A tyrosine on one helix of the target, a eukaryotic BolA family transcriptional regulator, lies beside a β-strand whose edge is open to pairing. The starting design, an 80-residue minibinder, lays its second strand along that edge. All structures and binding outcomes here are computed, with no experiment behind them.

Target sequence: MAQSFTGPQSEAISRKLGDALQPSRLQVVNESHLHAGHMGNPDGAADAETHFRVEVISEAFQGKPMVARHRMVYGLLQHELNSGVHALALKTKTPSEAGQ

Starting binder: MTKKEAKKLAKKVVKLVKKLKKERGDPNPIVIVNVQFGENDMESIAARSNLDIYDFLVEEFLKFKTTEEAEKSVSIEFLQ

Predicted complex (target, then binder):
């Protein structure tokens, strides 16, 4: 039933990206349950926040090469990646690229 | 990505991570792997490079799209 848990890390990621990039679409999905008993989530806790998938659609990416966009996003989340968040998959688009 | 491609890339990433740990003494660098399939089409994963990230990377790379051409380019970086 529940696809993912939403807790402090999810909220921090959403807040930081929302504030910095003012995205037209932001999806932050906690995928930690898919990695229960594995790297970064050895206990498989129901409230684990160790693995994320993020999609960001923002005008702030206009004119930026893809590598630069991903550096910017991962840099914004450096604290989370150095603490409880073990892994994060990312996609970025401008609204035009997303057909908006 | 095919299983063969995913394993090959994961091995390459793990080798670079091990080399960086030795050279810089950083025990858990954050590795960023970007695969660009077109001008505006990139998939990526960032991970703290704990022991045994190989299996995790293979699983994530399998989720990346498979392309007919060698349009994709790979960037392996470490978050500074």
């Amino acid at each position: 039933m529940a696809q993912s848990f939403t807790g402090p890390q999810s909220e921090a990621i959403s807040r930081k990206l929302g504030d910095a990039l003012q995205p037209s679409r932001l999806q932050v999905v906690n995928e930690s349950h898919l990695h229960a008993g594995h790297m970064g989530n050895p206990d498989g806790a129901a409230d684990a926040e160790t693995h994320f998938r993020v999609e960001v659609i923002s005008e702030a990416f206009q004119g930026k090469p893809m590598v630069a966009r991903h550096r910017m996003v991962y840099g914004l989340l450096q604290h989370e990646l150095n603490s409880g968040v073990h892994a994060l998959a990312l996609k970025t688009k401008t609204p035009s690229e997303a057909g908006q | 990505m095919t299983k063969k491609e995913a394993k090959k890339l994961a091995k390459k990433v793990v080798k670079l991570v091990k080399k960086l740990k030795k050279e810089r003494g950083d025990p858990n660098p954050i590795v960023i792997v970007n695969v660009q399939f077109g001008e505006n089409d990139m998939e990526s994963i960032a991970a703290r490079s704990n022991l045994d990230i190989y299996d995790f990377l293979v699983e994530e790379f399998l989720k990346f799209k498979t392309t007919e051409e060698a349009e994709k380019s790979v960037s392996i970086e470490f978050l500074q």

Each variant is built on and compared with the best design so far, called the template. Mutations are always in the binder, and the residues they contact belong to the target.

## Variant 1: N40R+S44M

N40 rests against target E97, and S44 hydrogen-bonds to H70 and Y74. With N40R+S44M, predicted binding is far down on the template. R40 still meets E97, while M44 lies against L90 but gives up the serine's side-chain hydrogen bonds, a plausible cost.

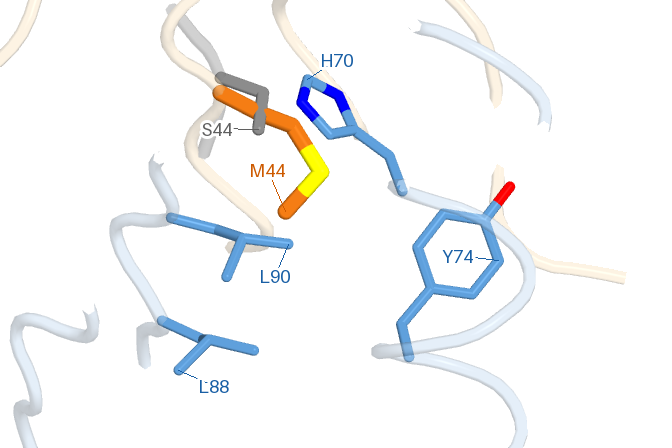
S44M beside H70, Y74 and L90, with the old side chain gray, the new one orange and target residues blue. Only one of the repeated predictions is pictured each time, with dashes for its possible hydrogen bonds; the discussion ignores those that don't recur across predictions.

## Variant 2: E43Q+F56Y

E43 touches target K91, and F56 sits among H35, M39, H51 and A87. Predicted affinity following E43Q+F56Y turns out essentially unchanged. Both replacements keep these partners, probably because they closely preserve shape.

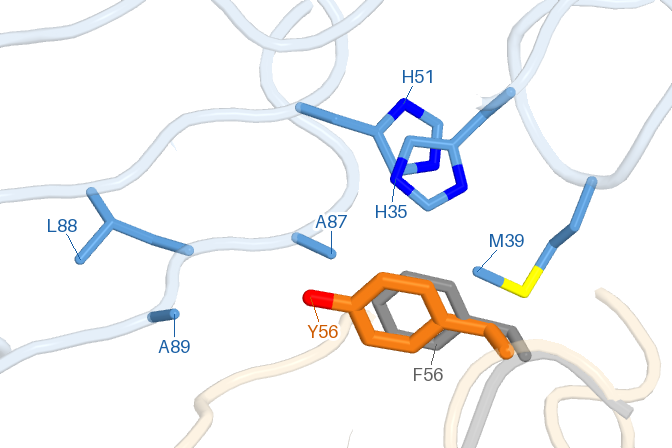
F56Y with target H35, M39, H51 and A87.

## Variant 3: N34D+L79V

N34 grazes target V67 and H70, while L79 lies against Y74 and Q78. Here the mutations sharply lower predicted binding. D34 bonds to H70, but binder S44 stops doing so, and the shorter V79 loses steady contact. Either loss could matter.

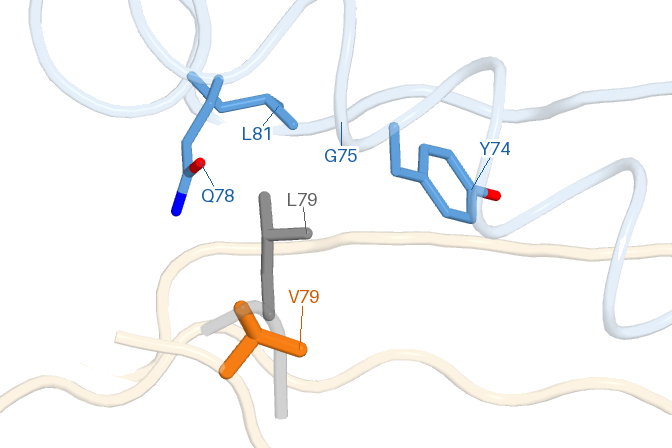
L79V near target Y74 and Q78.

## Variant 4: A46V+R48S

A46 touches target Y74 and pairs with L88, while R48 hydrogen-bonds to the backbone of L81, S83 and H86. The variant's modelled binding falls far below the template's. V46 adds contact with L81, but S48 only brushes H86, so losing the arginine's network is the likelier cause.

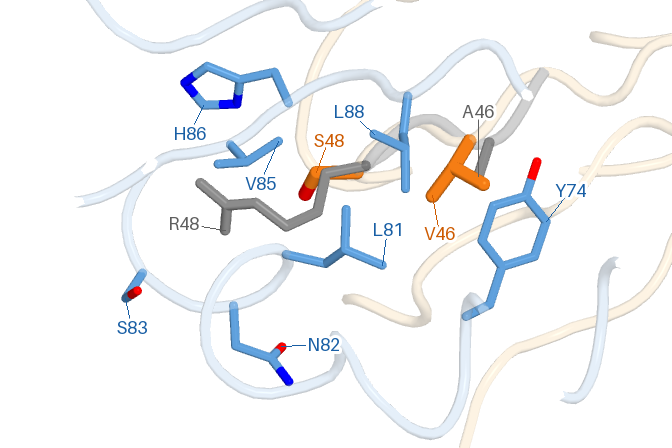
A46V+R48S with target Y74, L81, H86 and L88.

## Variant 5: M42H+I53K

M42 covers target M66, V67 and H70, and I53 touches M39. Predicted affinity following M42H+I53K turns out much lower. H42 retains only M66, and K53 has no stable partner. Polar side chains appear ill-suited to these largely nonpolar patches.

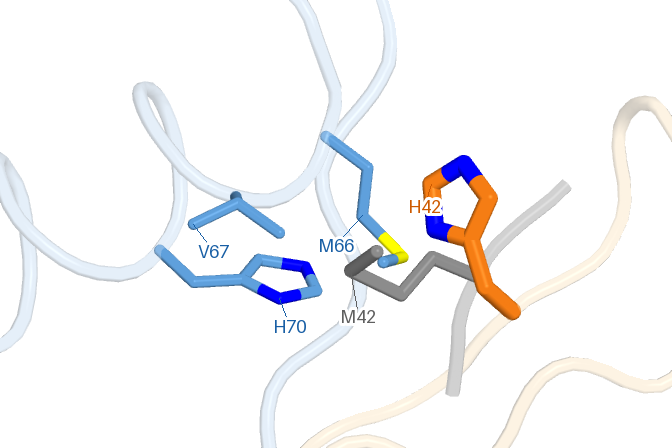
M42H with target M66, V67 and H70.

## Variant 6: R48T+E77D

R48 holds the target backbone from L81 to H86, and E77 forms a salt bridge with R71. Here shortening both greatly lowers predicted binding. The variant cannot be placed reliably on the target, so its contacts are unknown and offer no explanation.

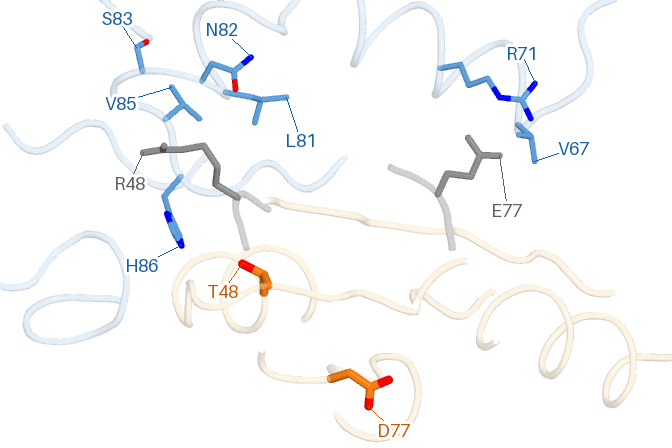
R48T+E77D laid onto the earlier design's pose, near target R71, L81 and H86.

## Variant 7: I32V+E77K

I32 leans on target Y74, and E77 pairs with R71. With I32V+E77K, predicted binding is down against the template. V32 keeps its contact, whereas K77 puts a positive charge beside R71, suggesting repulsion.

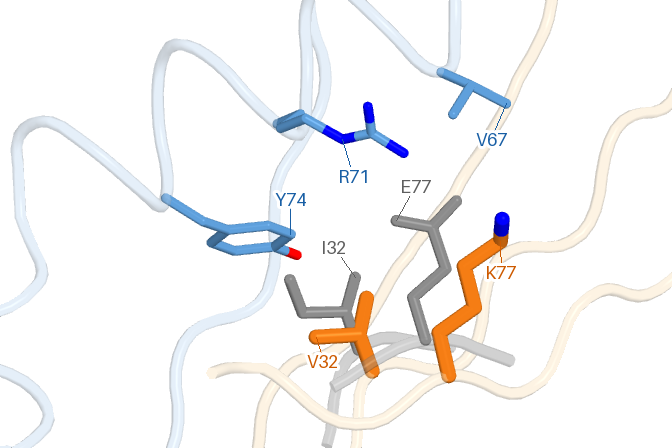
I32V+E77K with target R71 and Y74.

## Variant 8: S44E+I53V

S44 bonds to target H70 and Y74, and I53 meets M39. Computed affinity following S44E+I53V turns out far lower. E44 preserves the hydrogen bonds, but V53 leaves M39 and binder M42 leaves V67. Hydrogen bonding at position 44 seems insufficient, and size or charge may also count.

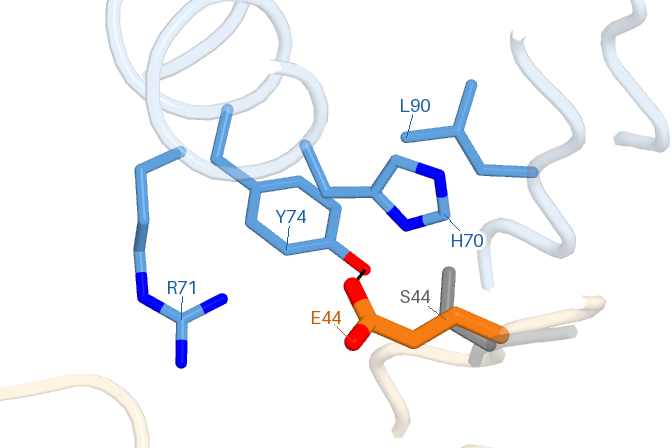
S44E with target H70, Y74 and L90.

## Variant 9: A46D+R48G

A46 sits against target Y74, near the backbone bonds made by R48. Here the mutations steeply lower predicted binding. D46 makes only glancing contacts and no longer pairs with L88, while G48 holds nothing. A carboxylate in nonpolar surroundings probably compounds the loss of arginine.

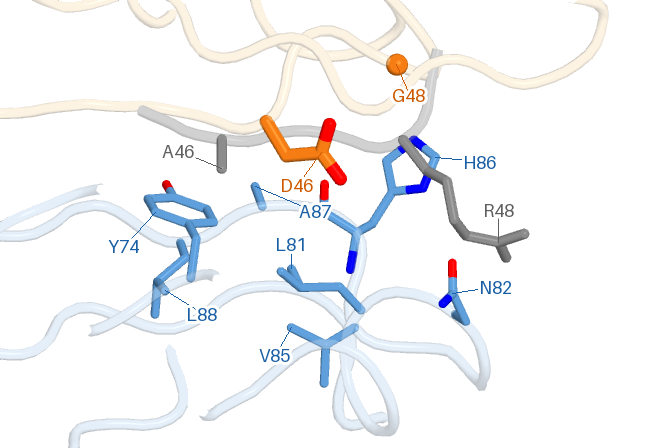
A46D+R48G with target Y74, L81, H86 and L88.

## Variant 10: I45V+A46I

I45 lies over target L88 and A89, and A46 touches Y74. With I45V+A46I, predicted binding is up, and this variant becomes the template. V45 makes lighter contact, I46 reaches L81 and L88, and binder D41 gains a salt bridge to target K91. Added nonpolar contact may help, but neither mutation is isolated.

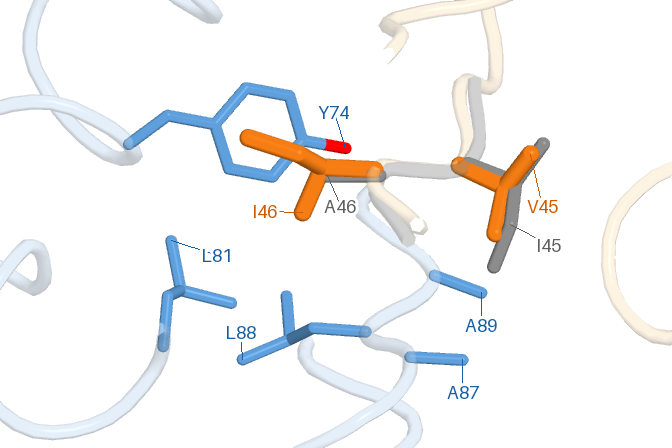
I45V+A46I with target Y74, L81, L88 and A89.

## Variant 11: E39I+D52Y

E39 skims target M66, while D52 hydrogen-bonds to H51 and touches A87. Predicted affinity following E39I+D52Y turns out much lower. I39 remains peripheral, and Y52 adds contact with H35 but drops the H51 bond, which extra bulk may not repay.

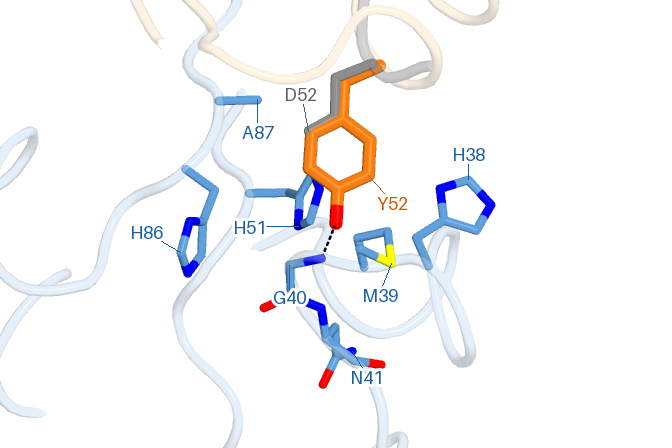
D52Y near target H51 and A87.

## Variant 12: S44K+E77I

S44 bonds to target H70 and Y74, and E77 to R71. Here the mutations strongly lower modelled binding. K44 stretches to M66 and T92, abandoning the serine's side-chain bonds, and I77 cannot form the salt bridge. The result again suggests that long side chains fit poorly at 44.

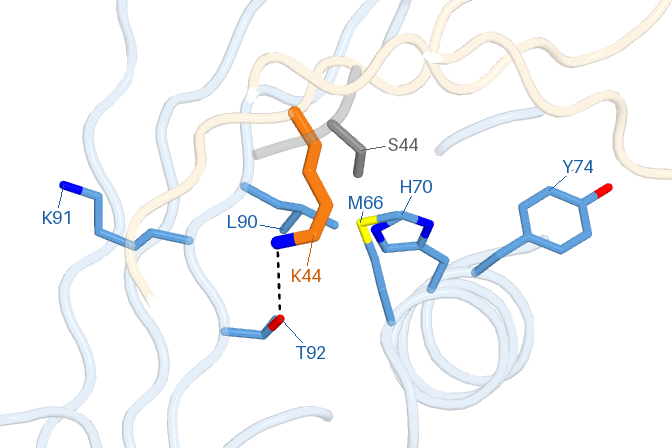
S44K with target M66, H70, Y74 and T92.

## Variant 13: I32T+L51A

I32 contacts target R71 and Y74, and L51 contacts H38. With I32T+L51A, predicted binding is about level with the template. T32 shifts to H70 and A51 nearly leaves H38. Binder I30 and D55 pick up Y74 and H38 respectively, perhaps compensating.

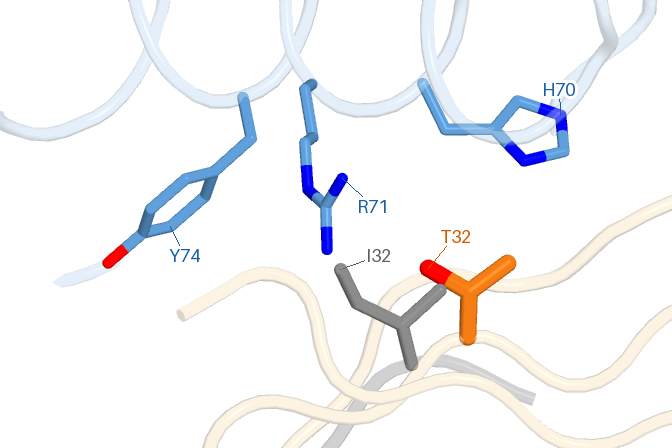
I32T with target H70, R71 and Y74.

## Variant 14: Q36W+E77N

Q36 just reaches target M66, and E77 pairs with R71. Predicted affinity following Q36W+E77N turns out roughly unchanged. W36 settles against M66, and N77 loses the salt bridge. Either the bridge is dispensable or the tryptophan offsets its loss.

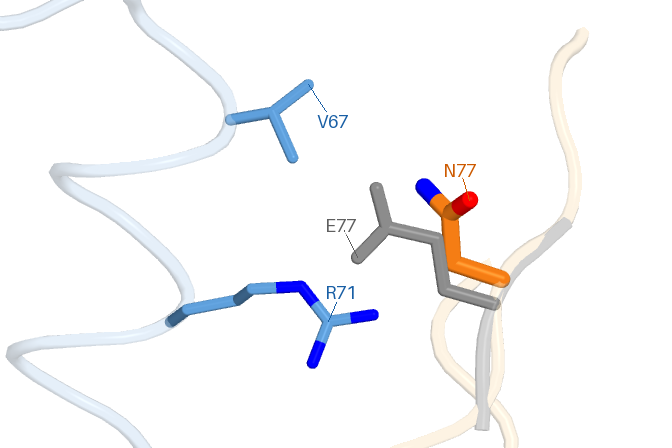
E77N near target V67 and R71.

## Variant 15: V45R+F56Y

V45 lightly contacts the target strand, and F56 now touches A89. Here the mutations lower predicted binding by a wide margin. R45 meets A89, Y56 moves to A87, and binder D52 leaves A87. Since F56Y was tolerated in variant 2, the bulky, charged arginine is the stronger suspect.

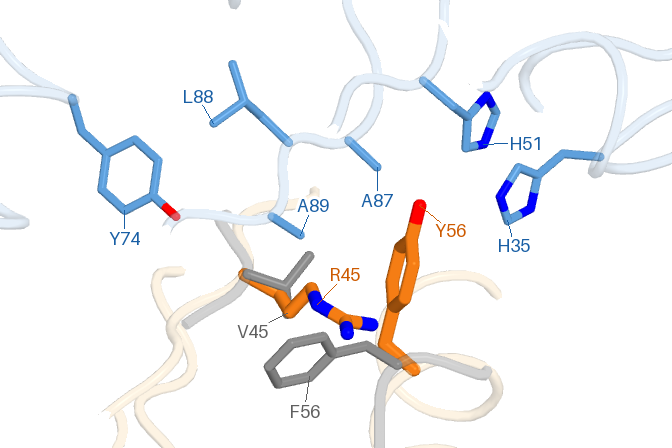
V45R+F56Y with target A87, L88 and A89.

## Variant 16: I46A+F56W

I46 contacts target Y74, L81 and L88, and F56 touches A89. With I46A+F56W, predicted binding is up, making this the template, with I45V retained. The restored A46 keeps L81 and regains a backbone hydrogen bond to Y74, so isoleucine appears unnecessary. W56 only grazes R53 and A89, leaving its role unexplained.

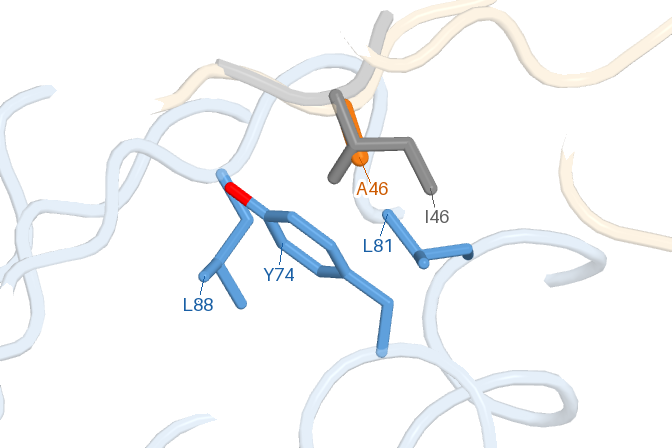
I46A with target Y74, L81 and L88.

## Variant 17: I32M+F78Y

I32 rests on target Y74, and the F78 backbone bonds to R71. Computed affinity following I32M+F78Y turns out about the same. M32 adds H70 without evident benefit, and Y78 keeps the bond, as expected for a backbone contact.

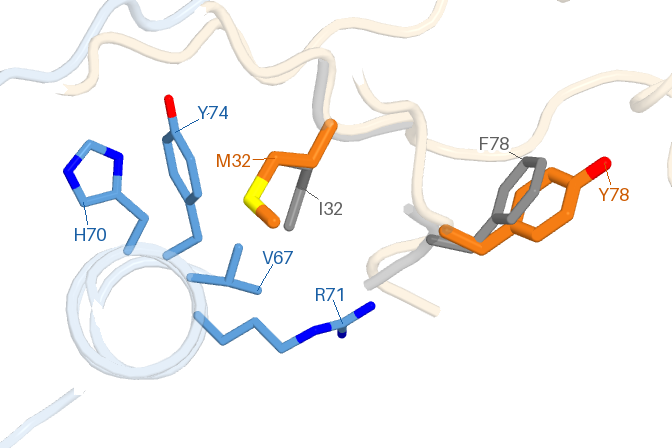
I32M+F78Y with target H70, R71 and Y74.

## Variant 18: E77P+Q80W

E77 pairs with target R71, and the Q80 backbone bonds to Q78. Here the mutations greatly lower predicted binding. Neither new residue holds the target, and binder A46 loses its bond to Y74. Proline may distort the binder's third strand and shift the pose.

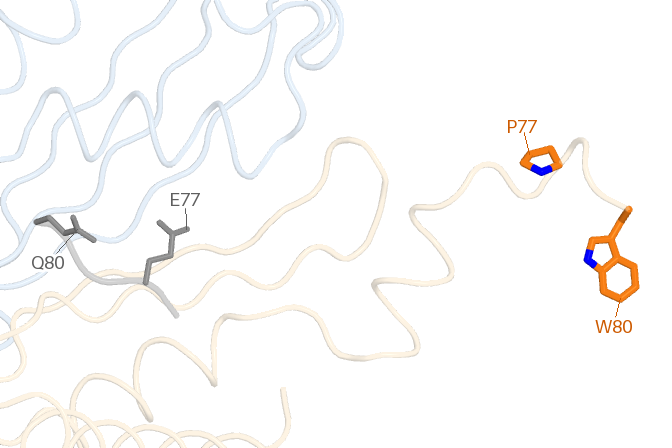
E77P+Q80W, with the old binder laid onto the new pose and no target residue close enough to draw.

## Final design

Variant 16 is the best overall, with a confidently modelled interface and predicted binding far above the start. Its net mutations are I45V+F56W.

Final binder: MTKKEAKKLAKKVVKLVKKLKKERGDPNPIVIVNVQFGENDMESVAARSNLDIYDWLVEEFLKFKTTEEAEKSVSIEFLQ

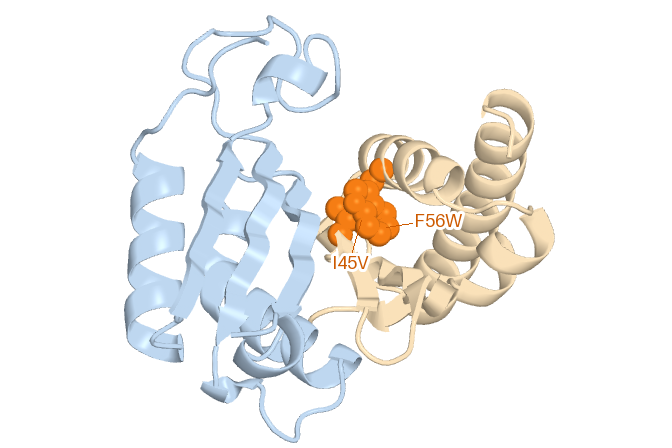
The final complex, with the target pale blue, the binder pale orange and side chains that differ from the start as orange spheres.

## What the target wants

Because mutations came in pairs, preferences at single positions remain inferences. The predictions favor a binder strand whose positions 44 and 46 pair with the backbone of target L90 and L88. Along it, they favor methionine at 42 over M66, V67 and H70, a small serine at 44 beside H70 and Y74, valine at 45, and a nonpolar residue at 46 against Y74 and L81, where alanine suffices.

Around that strand, they favor arginine at 48 near target N82, aspartate at 52 for H51, an aromatic at 56, isoleucine at 53 and leucine at 79 against Y74. Glutamate at 77 complements R71, although asparagine is tolerated alongside Q36W. Position 32 accepts some variation.

The changes to avoid, on these predictions, are long side chains at 44, charges at 45 or 46, histidine at 42, shortening R48, tyrosine at 52, and lysine or proline at 77.